# Side-chain substitutions in a nanobody against a BolA family regulator

The nanobody covers a largely helical surface of a BolA family transcriptional regulator from Alphaproteobacteria. Nonpolar side chains on this surface lie among lysines, and neighboring loops complete the site.

Target sequence: MSLKKKIQEKLEKIFTPVSCEVQDLSSLHKGHTGYSPKGETHFKVILVSSFFSGKNRVERHQMVHKALAEEIKEIHAMEFVLRSPEEHVV

Starting nanobody: EVQLVESGGGLVQAGESLRLSCAASGSIEGYLNIGWYRQPPGKQREGVAAIILESTPAYAESVKGRFAISKANAKNTVYLQMNSLRPEDTAVYYCKVLMGSTEYWGQGTQVTVSS

A model of the two together, with the target as the first chain:
């Protein structure tokens, strides 16, 4: 199972999101530190969950970093867009 | 393997309170997520309240300030205190525990709030 799919399944189970998009952006970072021609070195995660309501950006990032603590060890860079459903429709 | 049993549901009038309990058959230490979900009539299941990775409790906006999740590790039990209930809170309420990659769900308990 790919690291992308592992990340997506884990986030779906932990946060029960309205939407979850995990993008492997490794090809866009060829030649940068941490690049691997096998991919799976750079990711973008867009996660919309009701469990982010009332939490600030720092809290949301801490929750997701804890959730992906093992996966992050294998990844050079991750970008997160973490929103509540109320923010996503506004 | 963990078995979860919900209790405390029922029929109440708007403005009243209920307390749901979720008893686990084994230790709930080391969970990634423990929380409450509900399925309103004719709708998909939605998250209500959760304790994720021992963070402060998280709540859906629709229940924030009215519902409170707590757990008693010594009793392997999770609670949902539901105050100021509204007809739109009518649903089957489920507890969930995520341990590793395995989700454990209770059978559900019906909460019906009449106007």
């Amino acid at each position: 199972m790919s690291l992308k799919k592992k990340i997506q399944e884990k986030l779906e189970k932990i946060f029960t999101p309205v939407s979850c998009e995990v993008q492997d952006l490794s090809s866009l970072h060829k030649g940068h530190t941490g690049y691997s021609p096998k991919g799976e070195t750079h990711f973008k995660v867009i996660l919309v969950s009701s469990f982010f309501s009332g939490k600030n950006r720092v809290e949301r990032h801490q929750m997701v970093h804890k959730a992906l603590a093992e996966e992050i060890k294998e990844i050079h860079a991750m970008e997160f867009v973490l929103r509540s459903p109320e923010e996503h429709v506004v | 393997e963990v078995q979860l049993v919900e209790s405390g549901g029922g029929l109440v009038q708007a403005g009243e309170s209920l307390r749901l309990s979720c008893a686990a058959s084994g230790s709930i230490e080391g969970y990634l997520n423990i929380g409450w979900y509900r399925q309103p009539p004719g709708k998909q299941r939605e998250g209500v309240a959760a304790i994720i990775l021992e963070s402060t409790p998280a709540y859906a906006e629709s229940v924030k300030g009215r519902f409170a999740i707590s757990k008693a590790n010594a009793k392997n039990t999770v609670y949902l205190q539901m105050n100021s209930l509204r007809p739109e809170d009518t649903a089957v309420y489920y507890c969930k525990v995520l341990m590793g990659s395995t989700e454990y769900w209770g059978q559900g308990t019906q909460v019906t709030v009449s106007s």

All structures here are computed rather than measured, as is every judgment of a change in binding. Numbering is sequential along each chain, with no antibody scheme applied, and residues belong to the binder unless marked as the target's.

Initially, CDR1 and CDR3 gather around target K13 and I14, while CDR2 spans target F51, K55, M63, K66 and A67. Each round modifies the best design so far and is compared with it. Substitutions are carried forward only when the prediction improves.

## Round 1: I52→R, L53→V, S101→N

With I52→R, L53→V and S101→N in place, predicted binding falls sharply. I52 originally rests against target F15, F51 and M63, and L53 against target K66 and A67. Arginine probably suits that nonpolar patch poorly, but the variant cannot be placed reliably enough to tell.

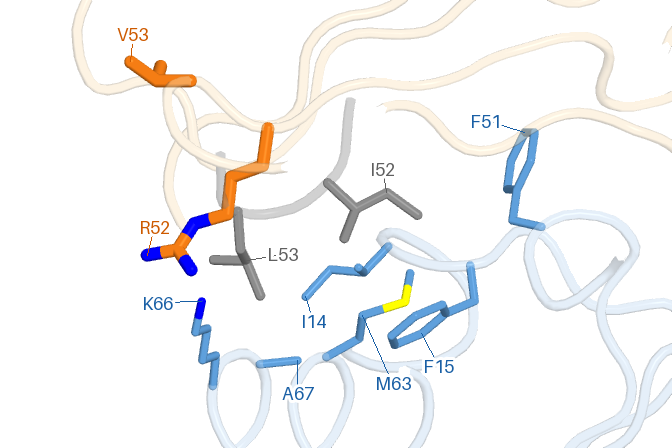
I52→R and L53→V, overlaid on the earlier pose near target F15, F51, M63 and K66, with old side chains gray, new ones orange and target residues blue. In every panel, a dashed line is a polar contact in that particular model; the description keeps to bonds found in a majority of the models.

## Round 2: A50→D, S55→D, L98→A

The combination of A50→D, S55→D and L98→A is predicted to be strongly unfavorable for binding. No dependable complex emerges. Plausible costs are a charge beside target F51, where A50 sits, and the loss of leucine's reach to target K13 and I14.

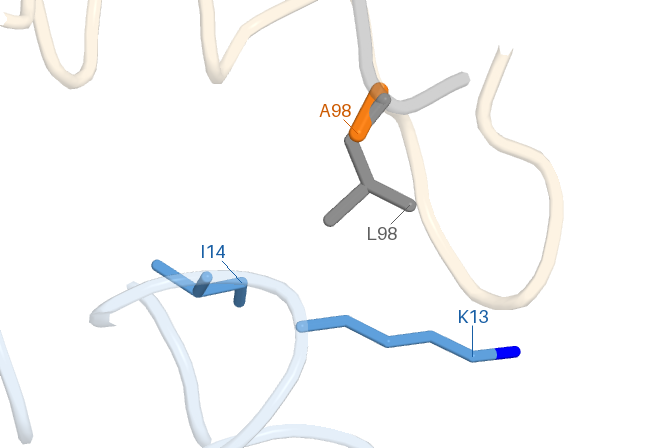
L98→A, overlaid on the earlier pose beside target K13 and I14.

## Round 3: T56→R, S101→W

The pair T56→R and S101→W is worth a look, because it improves predicted binding. W101 keeps serine's backbone hydrogen bond to target K13 and adds packing against target K10, K13 and I14, whose hydrocarbon portions suit a broad ring. R56 trades threonine's side-chain hydrogen bond to target K55 for one to the target G54 backbone and a salt bridge with target E59, although its charge lies near that lysine. Either substitution could supply the gain, and both are carried forward.

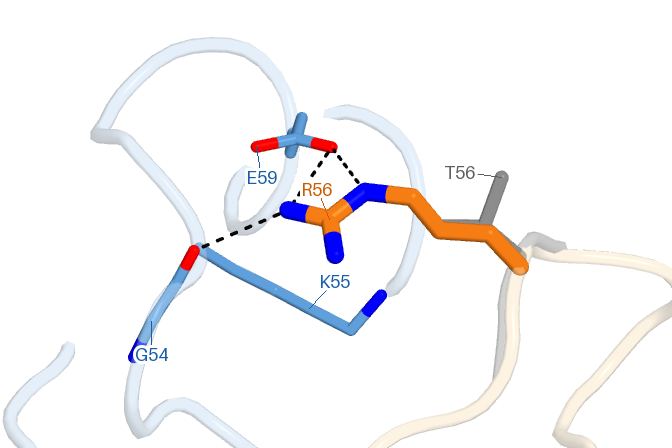
T56→R with target G54, K55 and E59.

## Round 4: L53→N, Y59→F

When L53→N and Y59→F are introduced, the modelled complex is much weaker. Leucine contacts target I14, K66 and A67, whereas polar asparagine retains only the lysine. W101 also leaves target I14. Position 59 grazes the target either way, so lost nonpolar packing is the likelier cause.

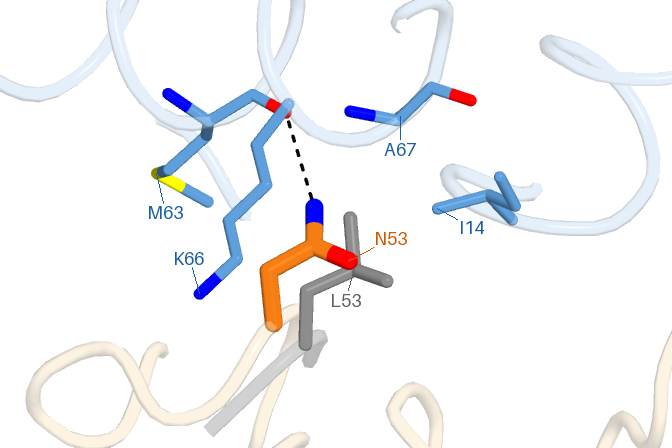
L53→N with target I14, M63, K66 and A67.

## Round 5: P57→E, A58→G

With P57→E and A58→G in place, computed binding drops steeply. Glycine removes the methyl group that meets target F51, and both substitutions may loosen the backbone. The new contacts are too uncertain to describe.

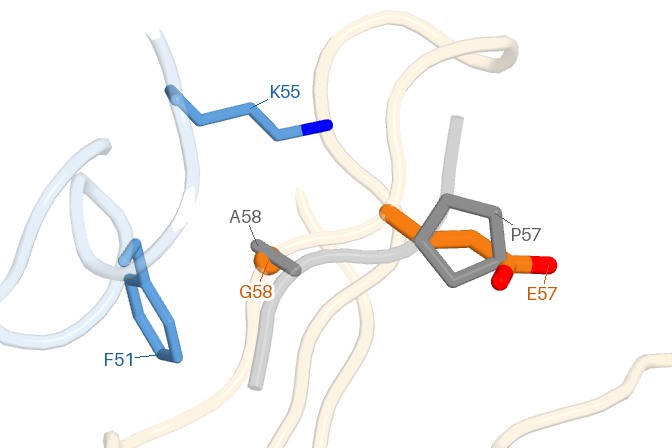
A58→G and P57→E with target F51 and K55.

## Round 6: R56→I, P57→L, K96→R

Together, R56→I, P57→L and K96→R are favorable for predicted binding. I56 gives up arginine's polar contacts to lie against target M63, also removing a positive charge near target K55. L57, which unlike proline has an amide hydrogen, now makes the backbone hydrogen bond to that lysine. R96 preserves the bond to the target K13 backbone, and L53 gains contacts with target M63 and K66. All three substitutions are kept, with their separate contributions unresolved.

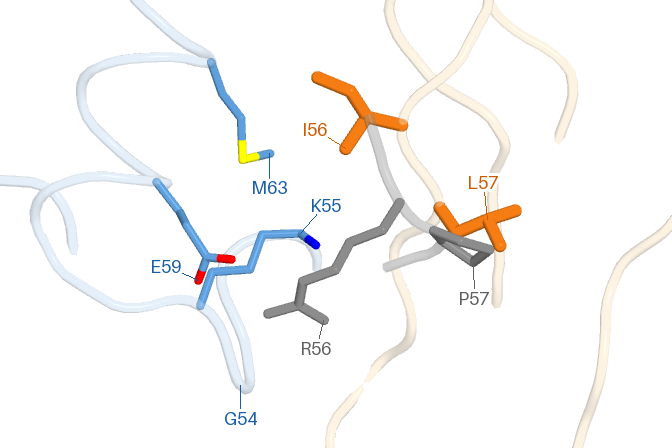
R56→I and P57→L with target G54, K55, E59 and M63.

## Round 7: N33→A, L53→I, W101→T

The set N33→A, L53→I and W101→T is notable for greatly impairing predicted binding. Alanine cannot make asparagine's hydrogen bond to the target I14 backbone, and threonine offers target K10, K13 and I14 far less surface than tryptophan. Without a reliable model, the cause stays open.

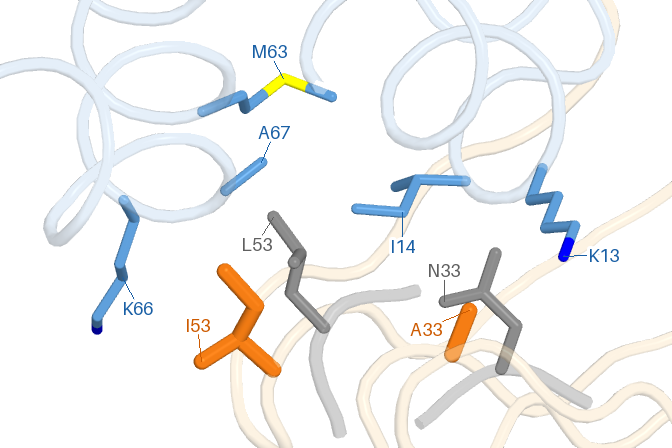
L53→I and N33→A with target K13, I14, M63, K66 and A67.

## Round 8: L32→I, L53→F, Y59→V

When L32→I, L53→F and Y59→V are introduced, the complex is expected to be far weaker. F53 holds target I14, K66 and A67 but lacks leucine's contact with target M63 and its backbone hydrogen bond, while I52 loses target F15. Contacts at positions 32 and 59 are unchanged. These modest differences do not clearly explain so large a drop.

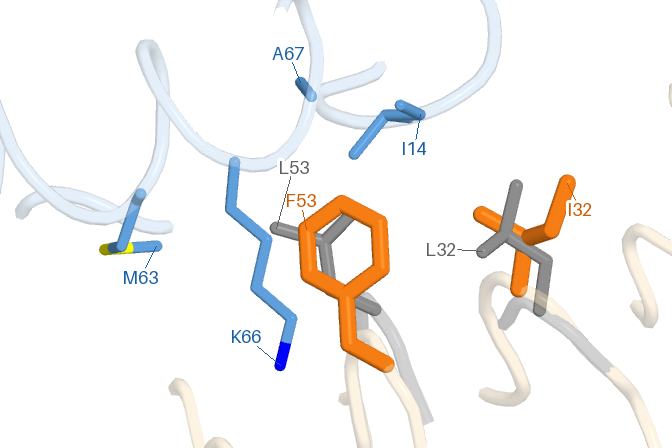
L53→F and L32→I with target I14, M63, K66 and A67.

## Round 9: R96→K, M99→R

With R96→K and M99→R in place, modelled binding falls markedly. Lysine still bonds to the target K13 backbone, and neither residue at position 99 has a lasting contact, so local contacts offer no explanation. The effect may be indirect, since W101 loses target I14 and L53 loses target M63.

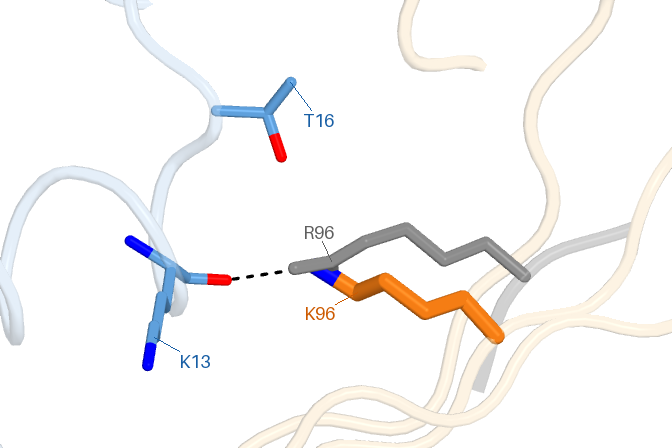
R96→K with target K13 and T16.

## Round 10: L32→W, L57→Q, R96→Y

Combining L32→W, L57→Q and R96→Y is computed to be highly unfavorable for binding. W32 additionally reaches target K10, but positions 57 and 96 lose their hydrogen bonds to target K55 and K13. Framework Y37 also separates from target T16 and F51. These losses apparently outweigh a new salt bridge between E103 and target K13.

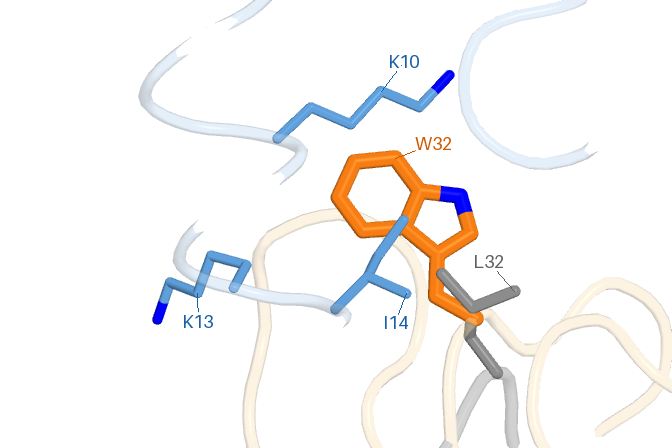
L32→W with target K10, K13 and I14.

## Round 11: A58→I, L98→Q

The pair A58→I and L98→Q merits attention because it severely impairs predicted binding. The variant finds no convincing orientation. Isoleucine may crowd target F51 where alanine fits, and glutamine puts a polar group where leucine meets target K13 and I14.

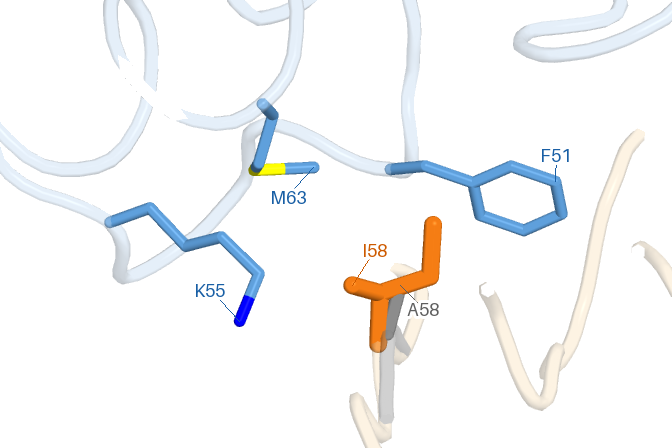
A58→I, overlaid on the earlier pose near target F51, K55 and M63.

## Round 12: L32→V, I52→V, S55→R

When L32→V, I52→V and S55→R are introduced, the predicted complex is much weaker. The valines shorten side chains that reach target I14, F15 and F51. Arginine replaces a serine hydrogen-bonded to target K66 and may repel that lysine, although the new geometry is uncertain.

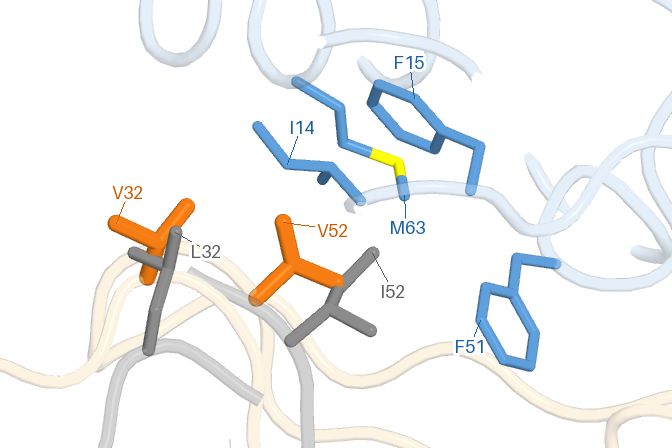
I52→V and L32→V with target I14, F15, F51 and M63.

## Round 13: L32→Q, L53→I, L98→S

With L32→Q, L53→I and L98→S in place, expected binding falls steeply. All three leucines touch target I14. Making two of them polar probably strips its nonpolar cover, though no trustworthy structure is available to confirm this.

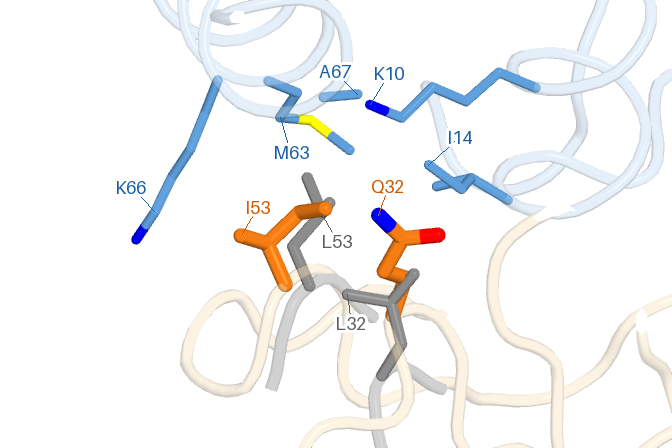
L53→I and L32→Q with target K10, I14, M63, K66 and A67.

## Round 14: N33→L, L53→F, R96→K

The combination of N33→L, L53→F and R96→K is favorable for computed binding. L33 exchanges a hydrogen bond to the target I14 backbone for packing against that residue, which I52 also gains and L32 loses. F53 covers target I14, K66 and A67, and K96 maintains the bond to the target K13 backbone. Better enclosure of target I14 may offset the lost hydrogen bonds, including that from Y37 to target T16.

All three substitutions are carried forward. L53→F and R96→K also occur in the rejected variants of rounds 8 and 9, suggesting that the accompanying changes matter, although N33→L is never tested alone.

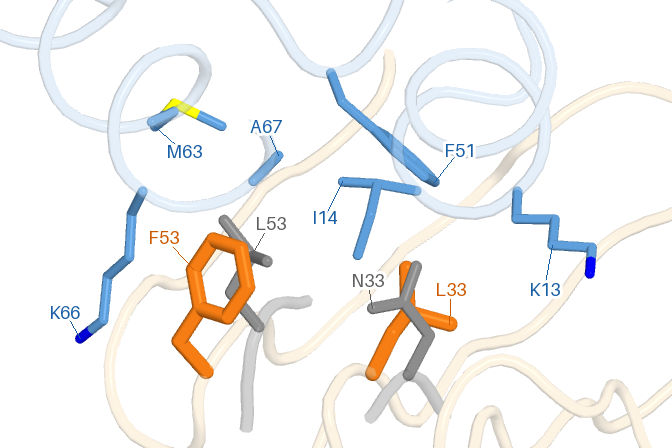
L53→F and N33→L with target K13, I14, K66 and A67.

## Round 15: L32→V, F53→E, L57→Y

The set L32→V, F53→E and L57→Y is of interest because it greatly impairs modelled binding. Like asparagine earlier, E53 touches only target K66. V32 gains target I14, but positions 53, 98 and 101 all lose it, which probably accounts for much of the decline. Y57 retains the backbone bond to target K55.

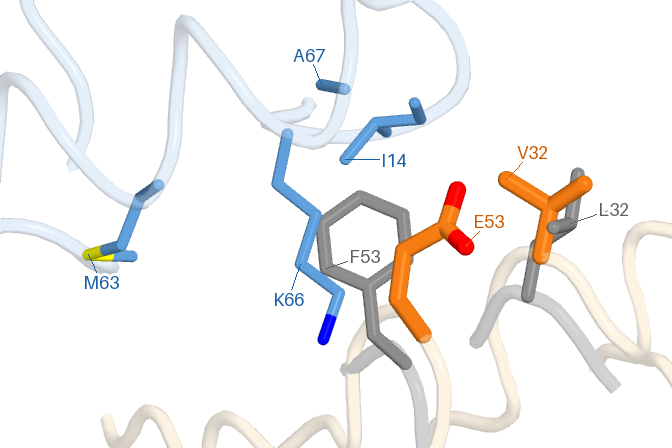
F53→E and L32→V with target I14, M63, K66 and A67.

## Round 16: F53→L, I56→A, E103→L

When F53→L, I56→A and E103→L are introduced, the computed complex is far weaker. Its arrangement is unresolved. Leucine serves at position 53 in earlier designs, so suspicion falls more on reduced packing against target M63 or the loss of negative charge beside target K13.

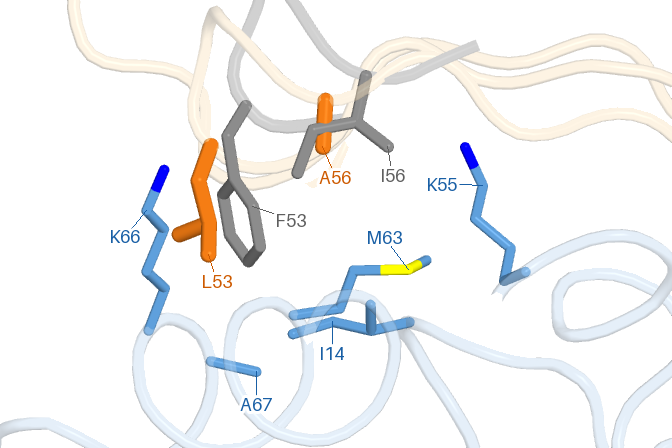
F53→L and I56→A with target I14, M63, K66 and A67.

## Round 17: I52→L, L98→V, W101→F

With I52→L, L98→V and W101→F in place, predicted binding falls. L52 and V98 only brush target I14, and F53 loses it. F101 keeps its backbone hydrogen bond but shifts its ring toward target M1, K6, E9 and K10. Side-chain shape seems to matter even when nonpolar character is conserved.

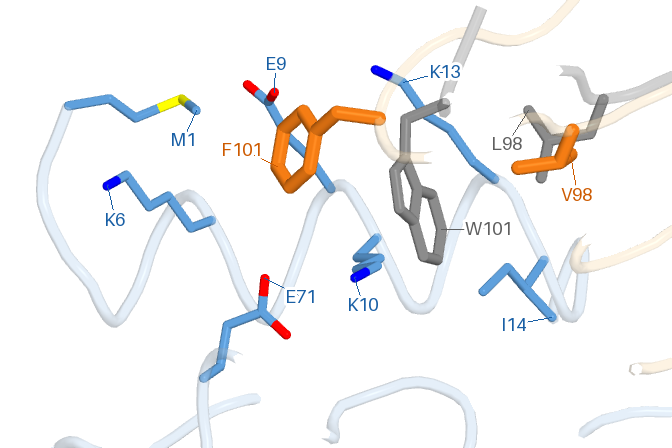
W101→F and L98→V with target M1, K6, E9, K10, K13 and I14.

## Round 18: F53→M, I56→V, E103→Q

Together, F53→M, I56→V and E103→Q are predicted to be very unfavorable for binding. As in round 16, the variant removes the ring over target I14 and A67, shortens the side chain facing target M63 and neutralizes the charge near target K13. It has no well-defined placement, and any of these changes could be responsible.

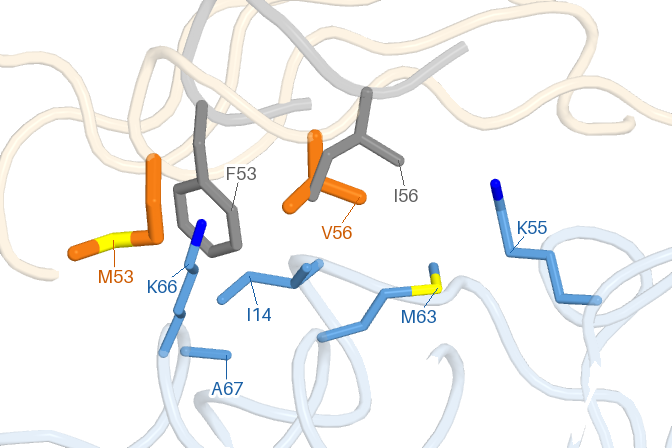
F53→M and I56→V with target I14, M63, K66 and A67.

## The resulting design: N33→L, L53→F, T56→I, P57→L, S101→W

The round 14 design is the best overall, with a confidently modelled interface and far better predicted binding than the starting nanobody.

Final sequence: EVQLVESGGGLVQAGESLRLSCAASGSIEGYLLIGWYRQPPGKQREGVAAIIFESILAYAESVKGRFAISKANAKNTVYLQMNSLRPEDTAVYYCKVLMGWTEYWGQGTQVTVSS

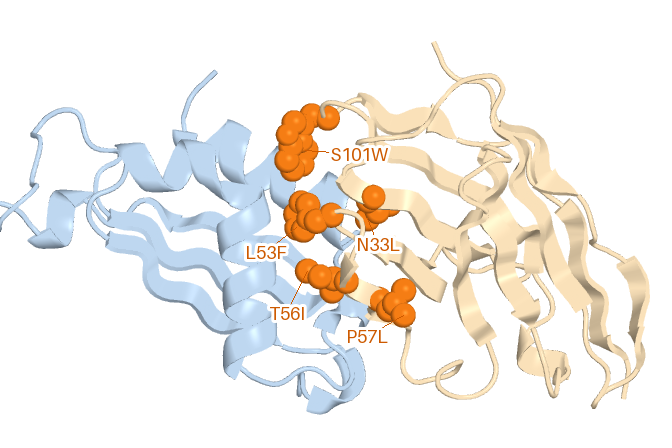
The final complex, with the target pale blue, the binder pale orange and side chains that differ from the start as orange spheres.

## What the target wants from a binder

The predictions favor nonpolar enclosure of target I14 by L33, I52, F53, L98 and W101, with the two rings extending onto target lysines. They also favor isoleucine at position 56 against target M63, and the small A50 and A58 alongside Y37 at target F51. Polar support comes from a basic side chain at position 96 bonding to the target K13 backbone, glutamate at 103 nearby, and backbone hydrogen bonds from positions 57 and 101 to target K55 and K13.

Because the substitutions come in groups, individual preferences remain inferences. On that basis, the predictions argue against polar or charged side chains at positions 50, 52, 53 and 98, shorter replacements for I56, L98 or W101, and either glycine or added bulk at position 58.